The target is ThiS, a sulphur transfer protein from Thermococci.

Target sequence: MSRMIRVKVLGRGIEKEVEWKRGMKVADVLREVGFNTESAIARVNGKVVLEDDPVGDGDYVEVIPVVSGG

Starting antibody Fv, numbered sequentially along each chain: VH: QVQLQESGPGLVKPSETLSLTCAVSGYSILSANASGWIRQPPGKGLEWIGSINRRGSTTYNPSLKSRVTISVDTSKNQFSLKLSSVTAADTAVYYCAGADIFSNDFHNWGQGTLVTVSS VL: QSVLTQPPSVSAAPGQKVTISCSGSSSDMELFGASWYQQLPGTAPKLLIYDDNKRPSGIPDRFSGSKSGTSATLGITGLQTGDEADYYCGTWDIFGNLVFGGGTKLEIK

Computed backbone of the complex, before any changes:
């Protein structure tokens, strides 16, 4: 059975499903869509999270790009 | 086709618990990013009560948080609201709503049900 | 605490255009996006706009959304009498709460 998470990058038109693997972290999801903690904030299931927080099978992850200097 | 339908008593006595159920058809509540409750006192604006996500984690309006419980029954494809210790100020039309698969915004709404709090 | 402020009412004639403003007291709407809901008399709200400017399926393109900083704007062109409704903006705050504006009544004269 495929295990998937839903990833959306706000303001960029990116919406996709990504295979979930045990031990997956927020940082992994950011990297998957071309971001890091300097360039984006993440929300998992509607709640703001940190880069080392886990991502679960079936989670909805929003990547919220931020500009430097803020 | 997608349908959400609120059900429950239309009259609740003060200090008792308001209890509503939202029956969902046309999609699985497990596939929506969130399921939520919104209310509207007669002649007034919309007030979000709370939401429950796919993981069963809840978020509640801080002004109501101590009195609100939202839960889901996946086997029946239903979710519920309990609001305890009601007063006349809780008289409102109550709506259930569901999010989409790539949005937390409420894409699908029930028709609403009026709940009156009165002796 | 985030607050979304809308004018209480706006009015216009059929065929004209109107805008409805939504001003946020914090950066939540700037970061997390703006949504707009239409509520026709006696009916449930319906999502018109999400993620600042996207329309759900079935919403005609005469409804548009835009955002600048902490302010969002709903635009309606080619006004029809059936557009007479209350319009609410919304945003999710950093704590995951949904905040609605106070609503704007659109009158078609």
């Amino acid at each position: 059975m495929s295990r998937m998470i839903r990833v959306k990058v706000l303001g960029r038109g990116i919406e996709k499903e990504v295979e979930w693997k045990r031990g997956m972290k927020v940082a992994d999801v950011l990297r998957e869509v071309g971001f890091n903690t300097e360039s984006a904030i993440a929300r998992v299931n509607g709640k703001v999270v940190l880069e080392d927080d886990p991502v679960g099978d079936g989670d909805y992850v929003e990547v919220i790009p931020v500009v430097s200097g803020g | 086709q997608v349908q959400l339908q609120e059900s429950g008593p239309g009259l609740v006595k003060p200090s008792e618990t308001l209890s509503l159920t939202c029956a969902v058809s046309g999609y699985s509540i497990l596939s929506a990013n969130a399921s939520g409750w919104i209310r509207q006192p007669p002649g007034k604006g919309l007030e979000w009560i709370g939401s429950i996500n796919r993981r069963g984690s809840t978020t509640y309006n801080p002004s109501l948080k101590s009195r609100v419980t939202i839960s889901v029954d996946t086997s029946k494809n239903q979710f519920s609201l309990k609001l305890s210790s009601v007063t006349a100020a809780d008289t409102a039309v109550y709506y259930c709503a569901g999010a989409d698969i790539f949005s937390n915004d409420f894409h699908n709404w029930g028709q609403g049900t009026l709940v009156t709090v009165s002796s | 605490q985030s607050v979304l402020t809308q004018p209480p009412s706006v009015s216009a004639a059929p065929g004209q255009k109107v805008t409805i403003s939504c001003s946020g007291s914090s950066s939540d709407m700037e970061l997390f996006g703006a949504s707009w809901y239409q509520q026709l008399p006696g009916t449930a709200p319906k999502l018109l706009i999400y993620d600042d400017n996207k329309r759900p399926s079935g919403i005609p393109d005469r409804f548009s959304g835009s955002k600048s900083g902490t302010s969002a704007t709903l635009g309606i062109t080619g006004l029809q009498t059936g557009d007479e409704a209350d319009y609410y903006c919304g945003t999710w705050d950093i704590f995951g709460n949904l905040v609605f504006g106070g609503g704007t009544k659109l009158e078609i004269k």

All structures and binding changes here are computed predictions, not measurements.

For the heavy F102Y and light F32W mutant, predicted binding strength falls sharply. In the starting design, which is the first reference, heavy Phe102 in CDR-H3 lies against target Arg6, Glu15 and Lys16, and light Phe32 in CDR-L1 rests on target Arg43 and Ile64. Both replacements are larger and may crowd these sites, but the mutant cannot be placed reliably.

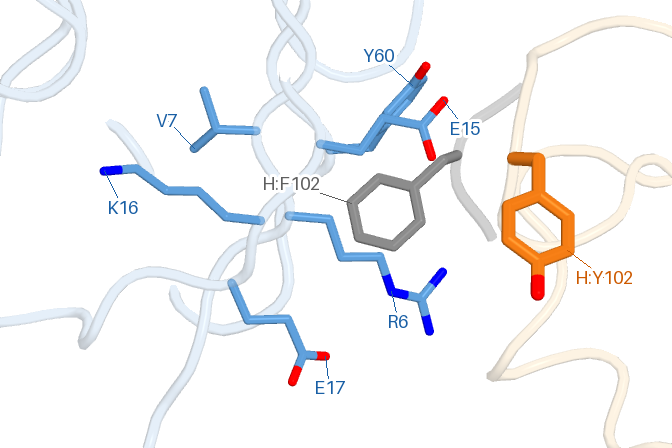
Heavy F102Y overlaid on the reference pose near target Arg6, Glu15 and Tyr60, with the old side chain gray, the new one orange and the target blue. Only one of the repeated predictions is pictured each time, with dashes for its possible hydrogen bonds; the text counts only contacts that most of the models share.

With heavy N33L and R55Y, binding probably deteriorates greatly. Heavy Asn33 in CDR-H1 hydrogen-bonds to target Arg6, while heavy Arg55 in CDR-H2 bonds to the backbone of target Asp57 and forms a salt bridge with Asp59. No dependable pose emerges. Leucine's side chain cannot hydrogen-bond, and tyrosine lacks the charge that suits this acidic loop, so either could contribute.

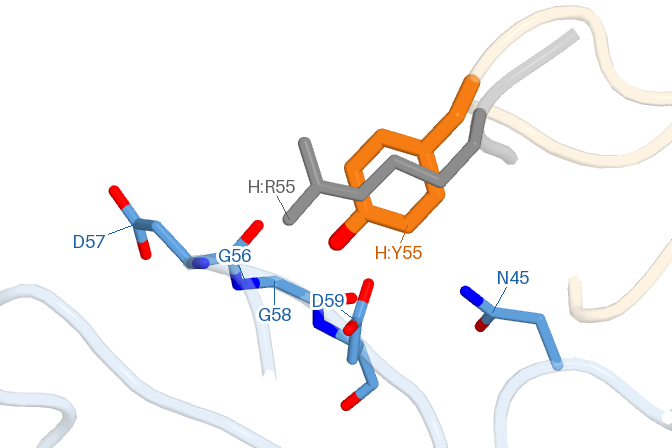
Heavy R55Y overlaid on the reference pose beside target Asp57, Gly58 and Asp59.

Heavy S28P with light W92H is expected to strengthen the complex. Heavy position 28 in CDR-H1 makes no lasting contact before or after, and light His92 in CDR-L3 gives up tryptophan's faint touch on target Arg43. Neighbouring light Asp93 gains a backbone hydrogen bond to that arginine, so the benefit may come indirectly from loop shape. This mutant becomes the reference, and both mutations carry forward.

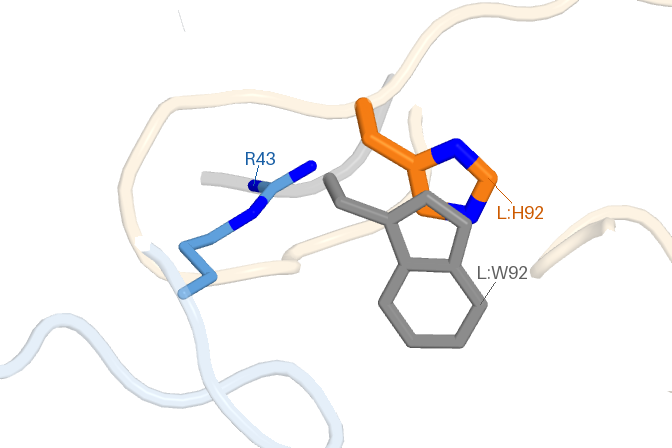
Light W92H near target Arg43.

Predicted affinity for heavy S103G with light I94F is compromised. Light Phe94 in CDR-L3 keeps isoleucine's packing on target Ile41 and Val48 and its backbone bond to Arg43. Heavy Ser103 only grazes the target, yet in the mutant the adjacent Phe102 loses its backbone bonds to target Lys8 and Tyr60. Glycine may loosen CDR-H3, though its effect is not isolated.

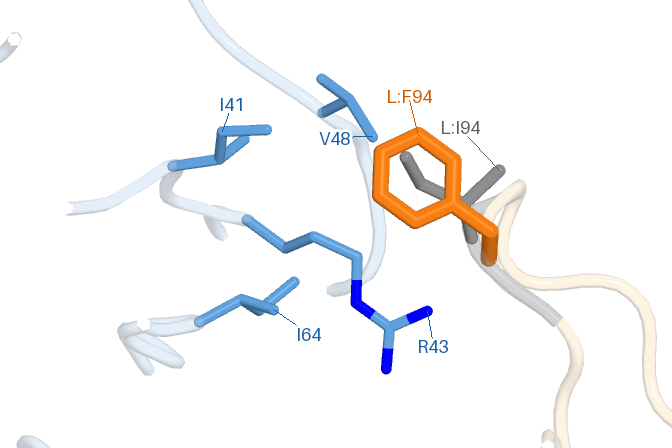
Light I94F among target Ile41, Arg43, Val48 and Ile64.

For heavy N104G with light F32L, modelled binding strength drops. Glycine removes the hydrogen bond from heavy Asn104 in CDR-H3 to target Glu62. Light Leu32 still reaches target Ile64 but no longer Arg43, whose flat, charged group probably suits an aromatic partner. Either loss could matter.

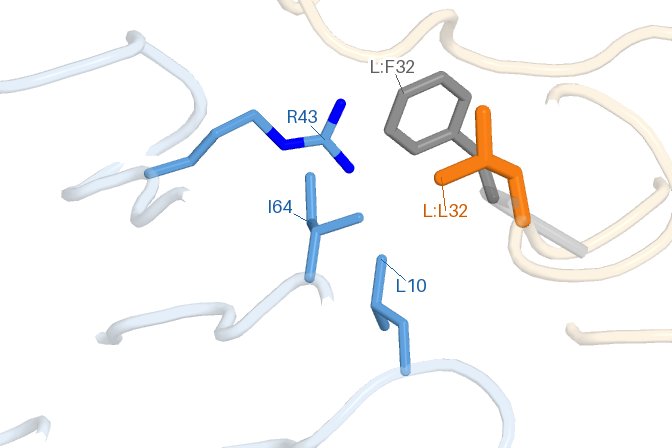
Light F32L near target Leu10, Arg43 and Ile64.

With heavy N33Y and light G96L, binding probably becomes much weaker. Heavy Asn33 contacts target Arg6 and Tyr60, and light Gly96 in CDR-L3 just brushes target Arg43 and Gly46. The added bulk may not fit, but the mutant's position is too uncertain to show a clash.

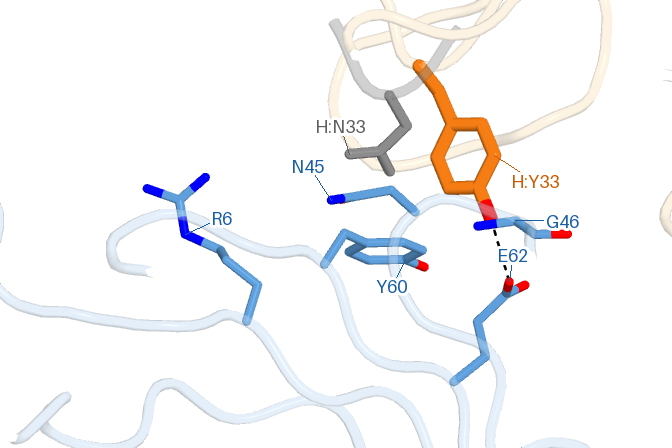
Heavy N33Y near target Arg6, Asn45, Tyr60 and Glu62.

Heavy N104P with light I94T is expected to weaken the complex severely. Proline cannot supply asparagine's bond to target Glu62 and restricts the backbone, while threonine offers less nonpolar surface to target Ile41 and Val48. Without a reliable pose, both explanations remain tentative.

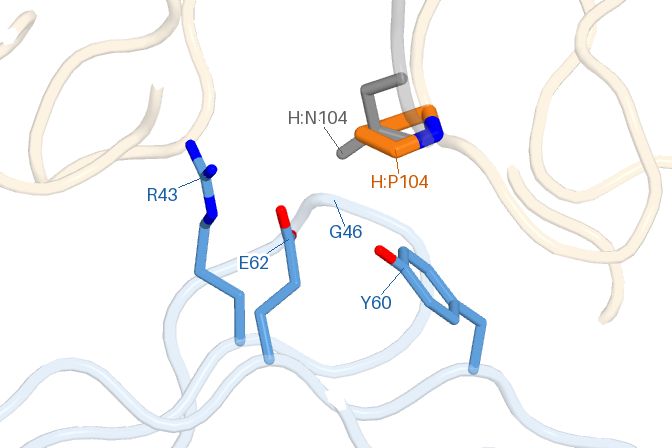
Heavy N104P near target Arg43, Tyr60 and Glu62.

Predicted affinity for heavy N33L with heavy S103H is reduced. Heavy Leu33 sits against target Asn45 and Tyr60 but forfeits the bond to Arg6, and heavy His103 makes no lasting contact. The bonds from heavy Phe102 to target Lys8 and from heavy Asn104 to target Glu62 also disappear, suggesting that new packing does not make up for a disturbed CDR-H3.

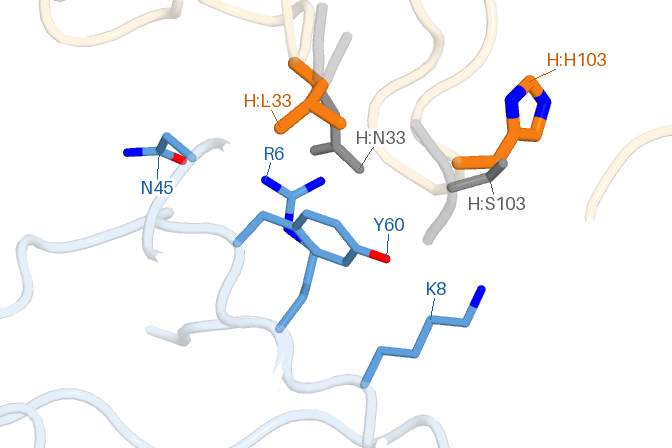
Heavy N33L and S103H near target Arg6, Lys8, Asn45 and Tyr60.

For heavy N53K with heavy N104S, computed binding strength declines steeply. Heavy Asn53 in CDR-H2 nestles against target Asn45 and hydrogen-bonds to its backbone. Lysine may be too long for that role, and serine too short to reach target Glu62, though the mutant yields no trustworthy arrangement to check.

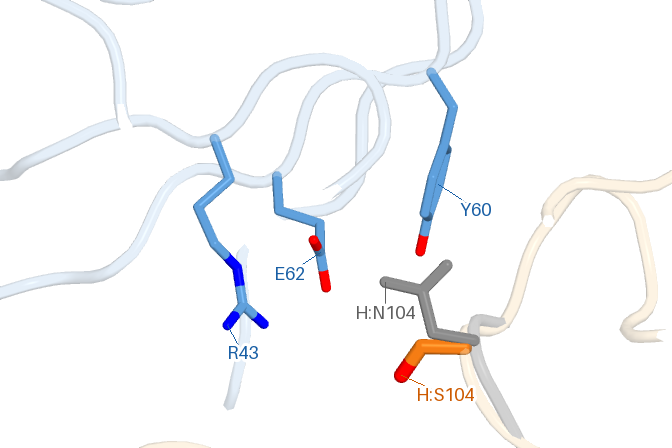
Heavy N104S overlaid on the reference pose near target Arg43, Tyr60 and Glu62.

With heavy T59D and I101Q, binding is expected to stay about the same. Heavy Asp59 in CDR-H2 turns threonine's hydrogen bond with target Lys47 into a salt bridge. Heavy Gln101 in CDR-H3 keeps the backbone bond to target Arg6 but loses isoleucine's packing there. The changes may offset each other, or both may matter little, and neither is kept.

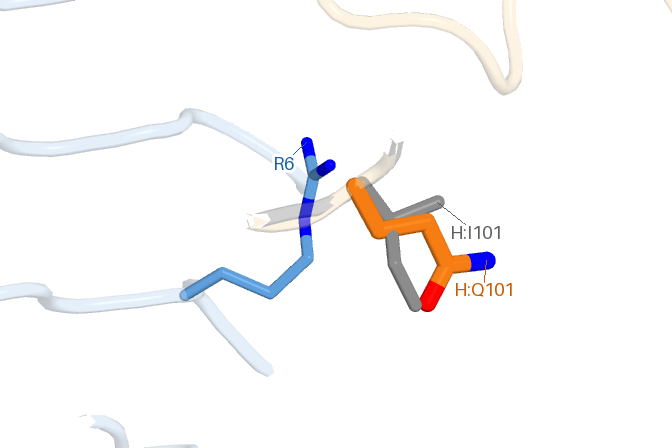
Heavy I101Q beside target Arg6.

Heavy N33Y with heavy F102I is expected to weaken the complex. Heavy Tyr33 stays against target Tyr60 and trades the Arg6 bond for one to Glu62. Heavy Ile102 only skims target Arg6 and Glu15, losing phenylalanine's packing and backbone bonds, and the salt bridge from light Lys54 to target Glu15 goes too. A branched side chain seems a poor substitute for the flat ring.

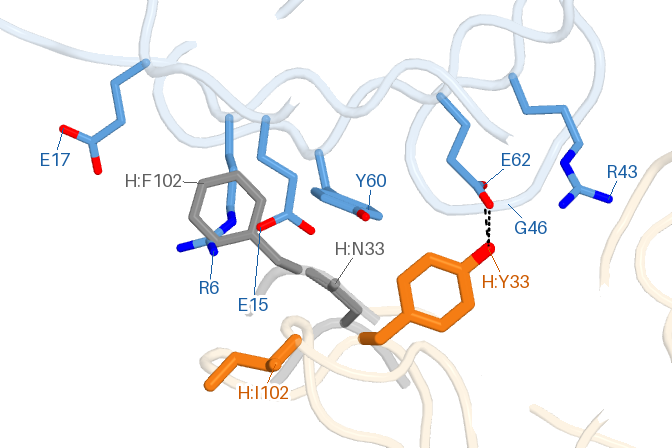
Heavy F102I and N33Y near target Arg6, Glu15, Tyr60 and Glu62.

Predicted affinity for light F32Q with light D93Y is badly compromised. Both positions meet target Arg43, light Phe32 through its ring and light Asp93 through its backbone. Removing the ring and a nearby negative charge could leave the arginine poorly accommodated, but no credible pose is available to confirm this.

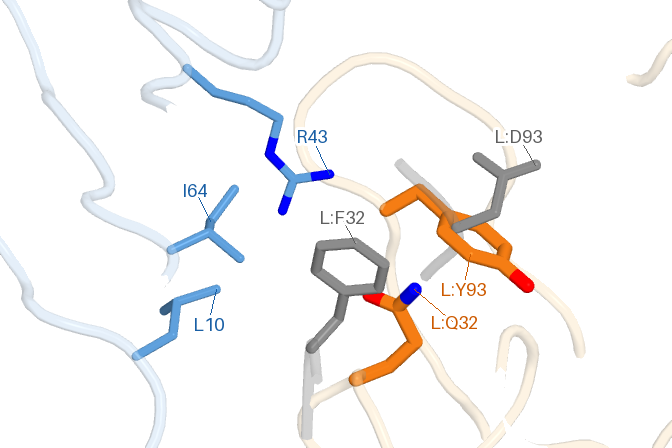
Light F32Q and D93Y overlaid on the reference pose near target Leu10, Arg43 and Ile64.

For heavy N33F with heavy I101T, modelled binding strength holds roughly level. Heavy Phe33 gives up the bond to target Arg6 but spreads across Asn45, Gly46 and Tyr60. Heavy Thr101 loses contact with the target, and heavy Phe102 loses its backbone bonds. Heavy Ser31 and Arg54 gain contacts with target Tyr60, so gains and losses may balance. The reference stands.

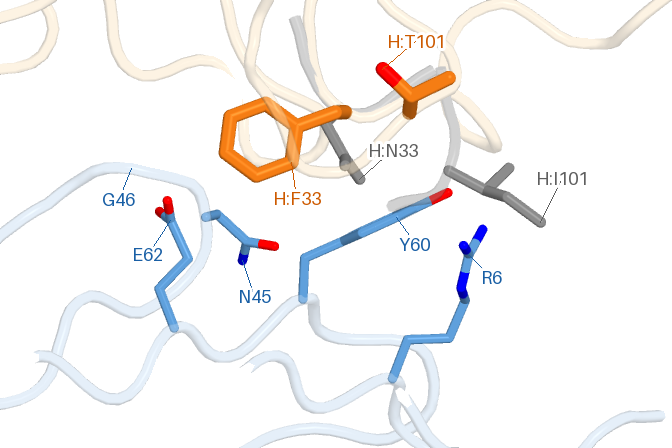
Heavy N33F and I101T near target Arg6, Asn45, Gly46 and Tyr60.

With heavy N33H and N53S, binding probably deteriorates drastically. Both asparagines hydrogen-bond to the target, at Arg6 and the Asn45 backbone respectively. The mutant has no well-defined pose. Since phenylalanine can be tolerated at heavy position 33, ring size alone is an unlikely cause, and losing heavy Asn53 may matter more.

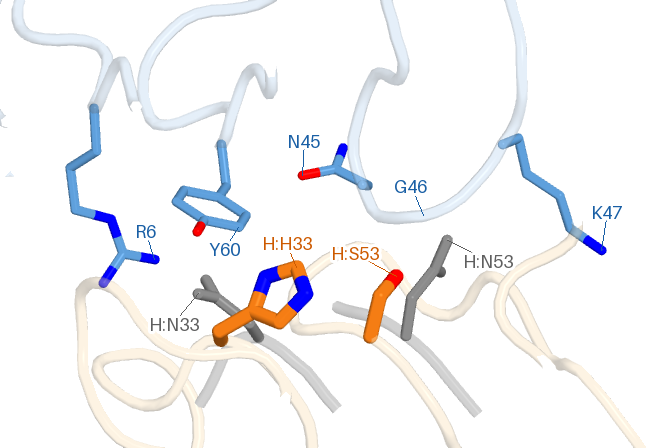
Heavy N33H and N53S overlaid on the reference pose near target Arg6, Asn45 and Tyr60.

Heavy T58Q with heavy D100K is expected to strengthen the complex. Heavy Gln58 in CDR-H2 keeps the backbone bond to target Lys47, and heavy position 100 in CDR-H3 makes no lasting contact as either residue. Nearby, heavy Arg54 moves away from the like charge of target Arg6 and bonds to the backbone of target Asp57. Heavy Asn33 shifts from target Tyr60 to Asn45, and heavy Ser57 packs against target Lys47 as heavy Thr59 loses its bond there. This resettling may explain the gain, though neither mutation can take sole credit. The mutant becomes the reference.

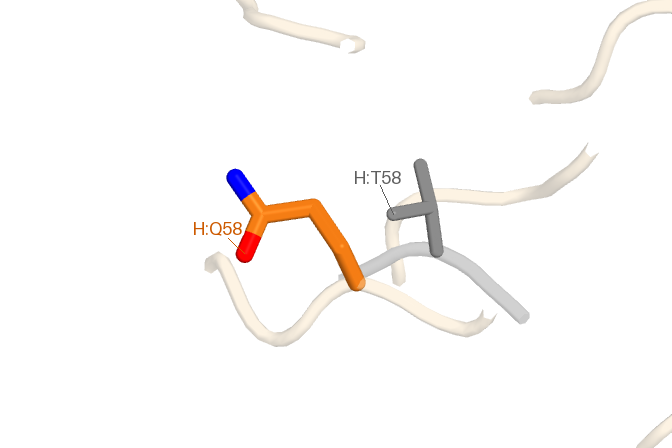
Heavy T58Q, with no target residue close enough to be drawn.

The best design overall carries heavy S28P, T58Q and D100K and light W92H. It is predicted to bind far better than the starting design, with moderate confidence in the modelled interface.

Final sequence: VH: QVQLQESGPGLVKPSETLSLTCAVSGYPILSANASGWIRQPPGKGLEWIGSINRRGSQTYNPSLKSRVTISVDTSKNQFSLKLSSVTAADTAVYYCAGAKIFSNDFHNWGQGTLVTVSS VL: QSVLTQPPSVSAAPGQKVTISCSGSSSDMELFGASWYQQLPGTAPKLLIYDDNKRPSGIPDRFSGSKSGTSATLGITGLQTGDEADYYCGTHDIFGNLVFGGGTKLEIK

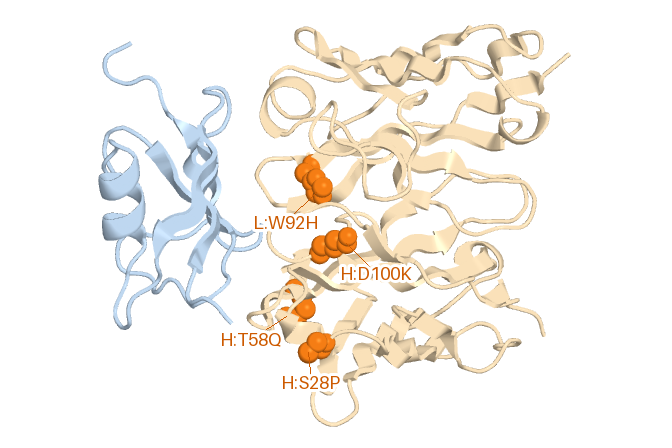
The whole final complex, with the target pale blue, the binder pale orange and the mutated side chains as orange spheres.

The predictions favor phenylalanine at heavy 102, against the target strands bearing Arg6 and Tyr60, and at light 32, over target Leu10, Arg43 and Ile64. They favor asparagine at heavy 53 and 104 for hydrogen bonds to the target's Asn45 backbone and Glu62, and isoleucine at light 94 for nonpolar packing. Heavy Arg54 and Arg55 complement the target's acidic Asp57 to Asp59 loop, light Asp51 and Lys54 pair with target Lys8 and Glu15, and the backbone of light 93 and 94 holds target Arg43.

Replacing those phenylalanines, asparagines or the isoleucine is best avoided, as is changing heavy Ser103. Heavy 101 appears more tolerant, and no mutant at heavy 33 improves on asparagine. Because every mutant pairs two mutations, these preferences are inferences. The predicted gains come from positions whose side chains make little direct contact, with the main contacting residues left in place.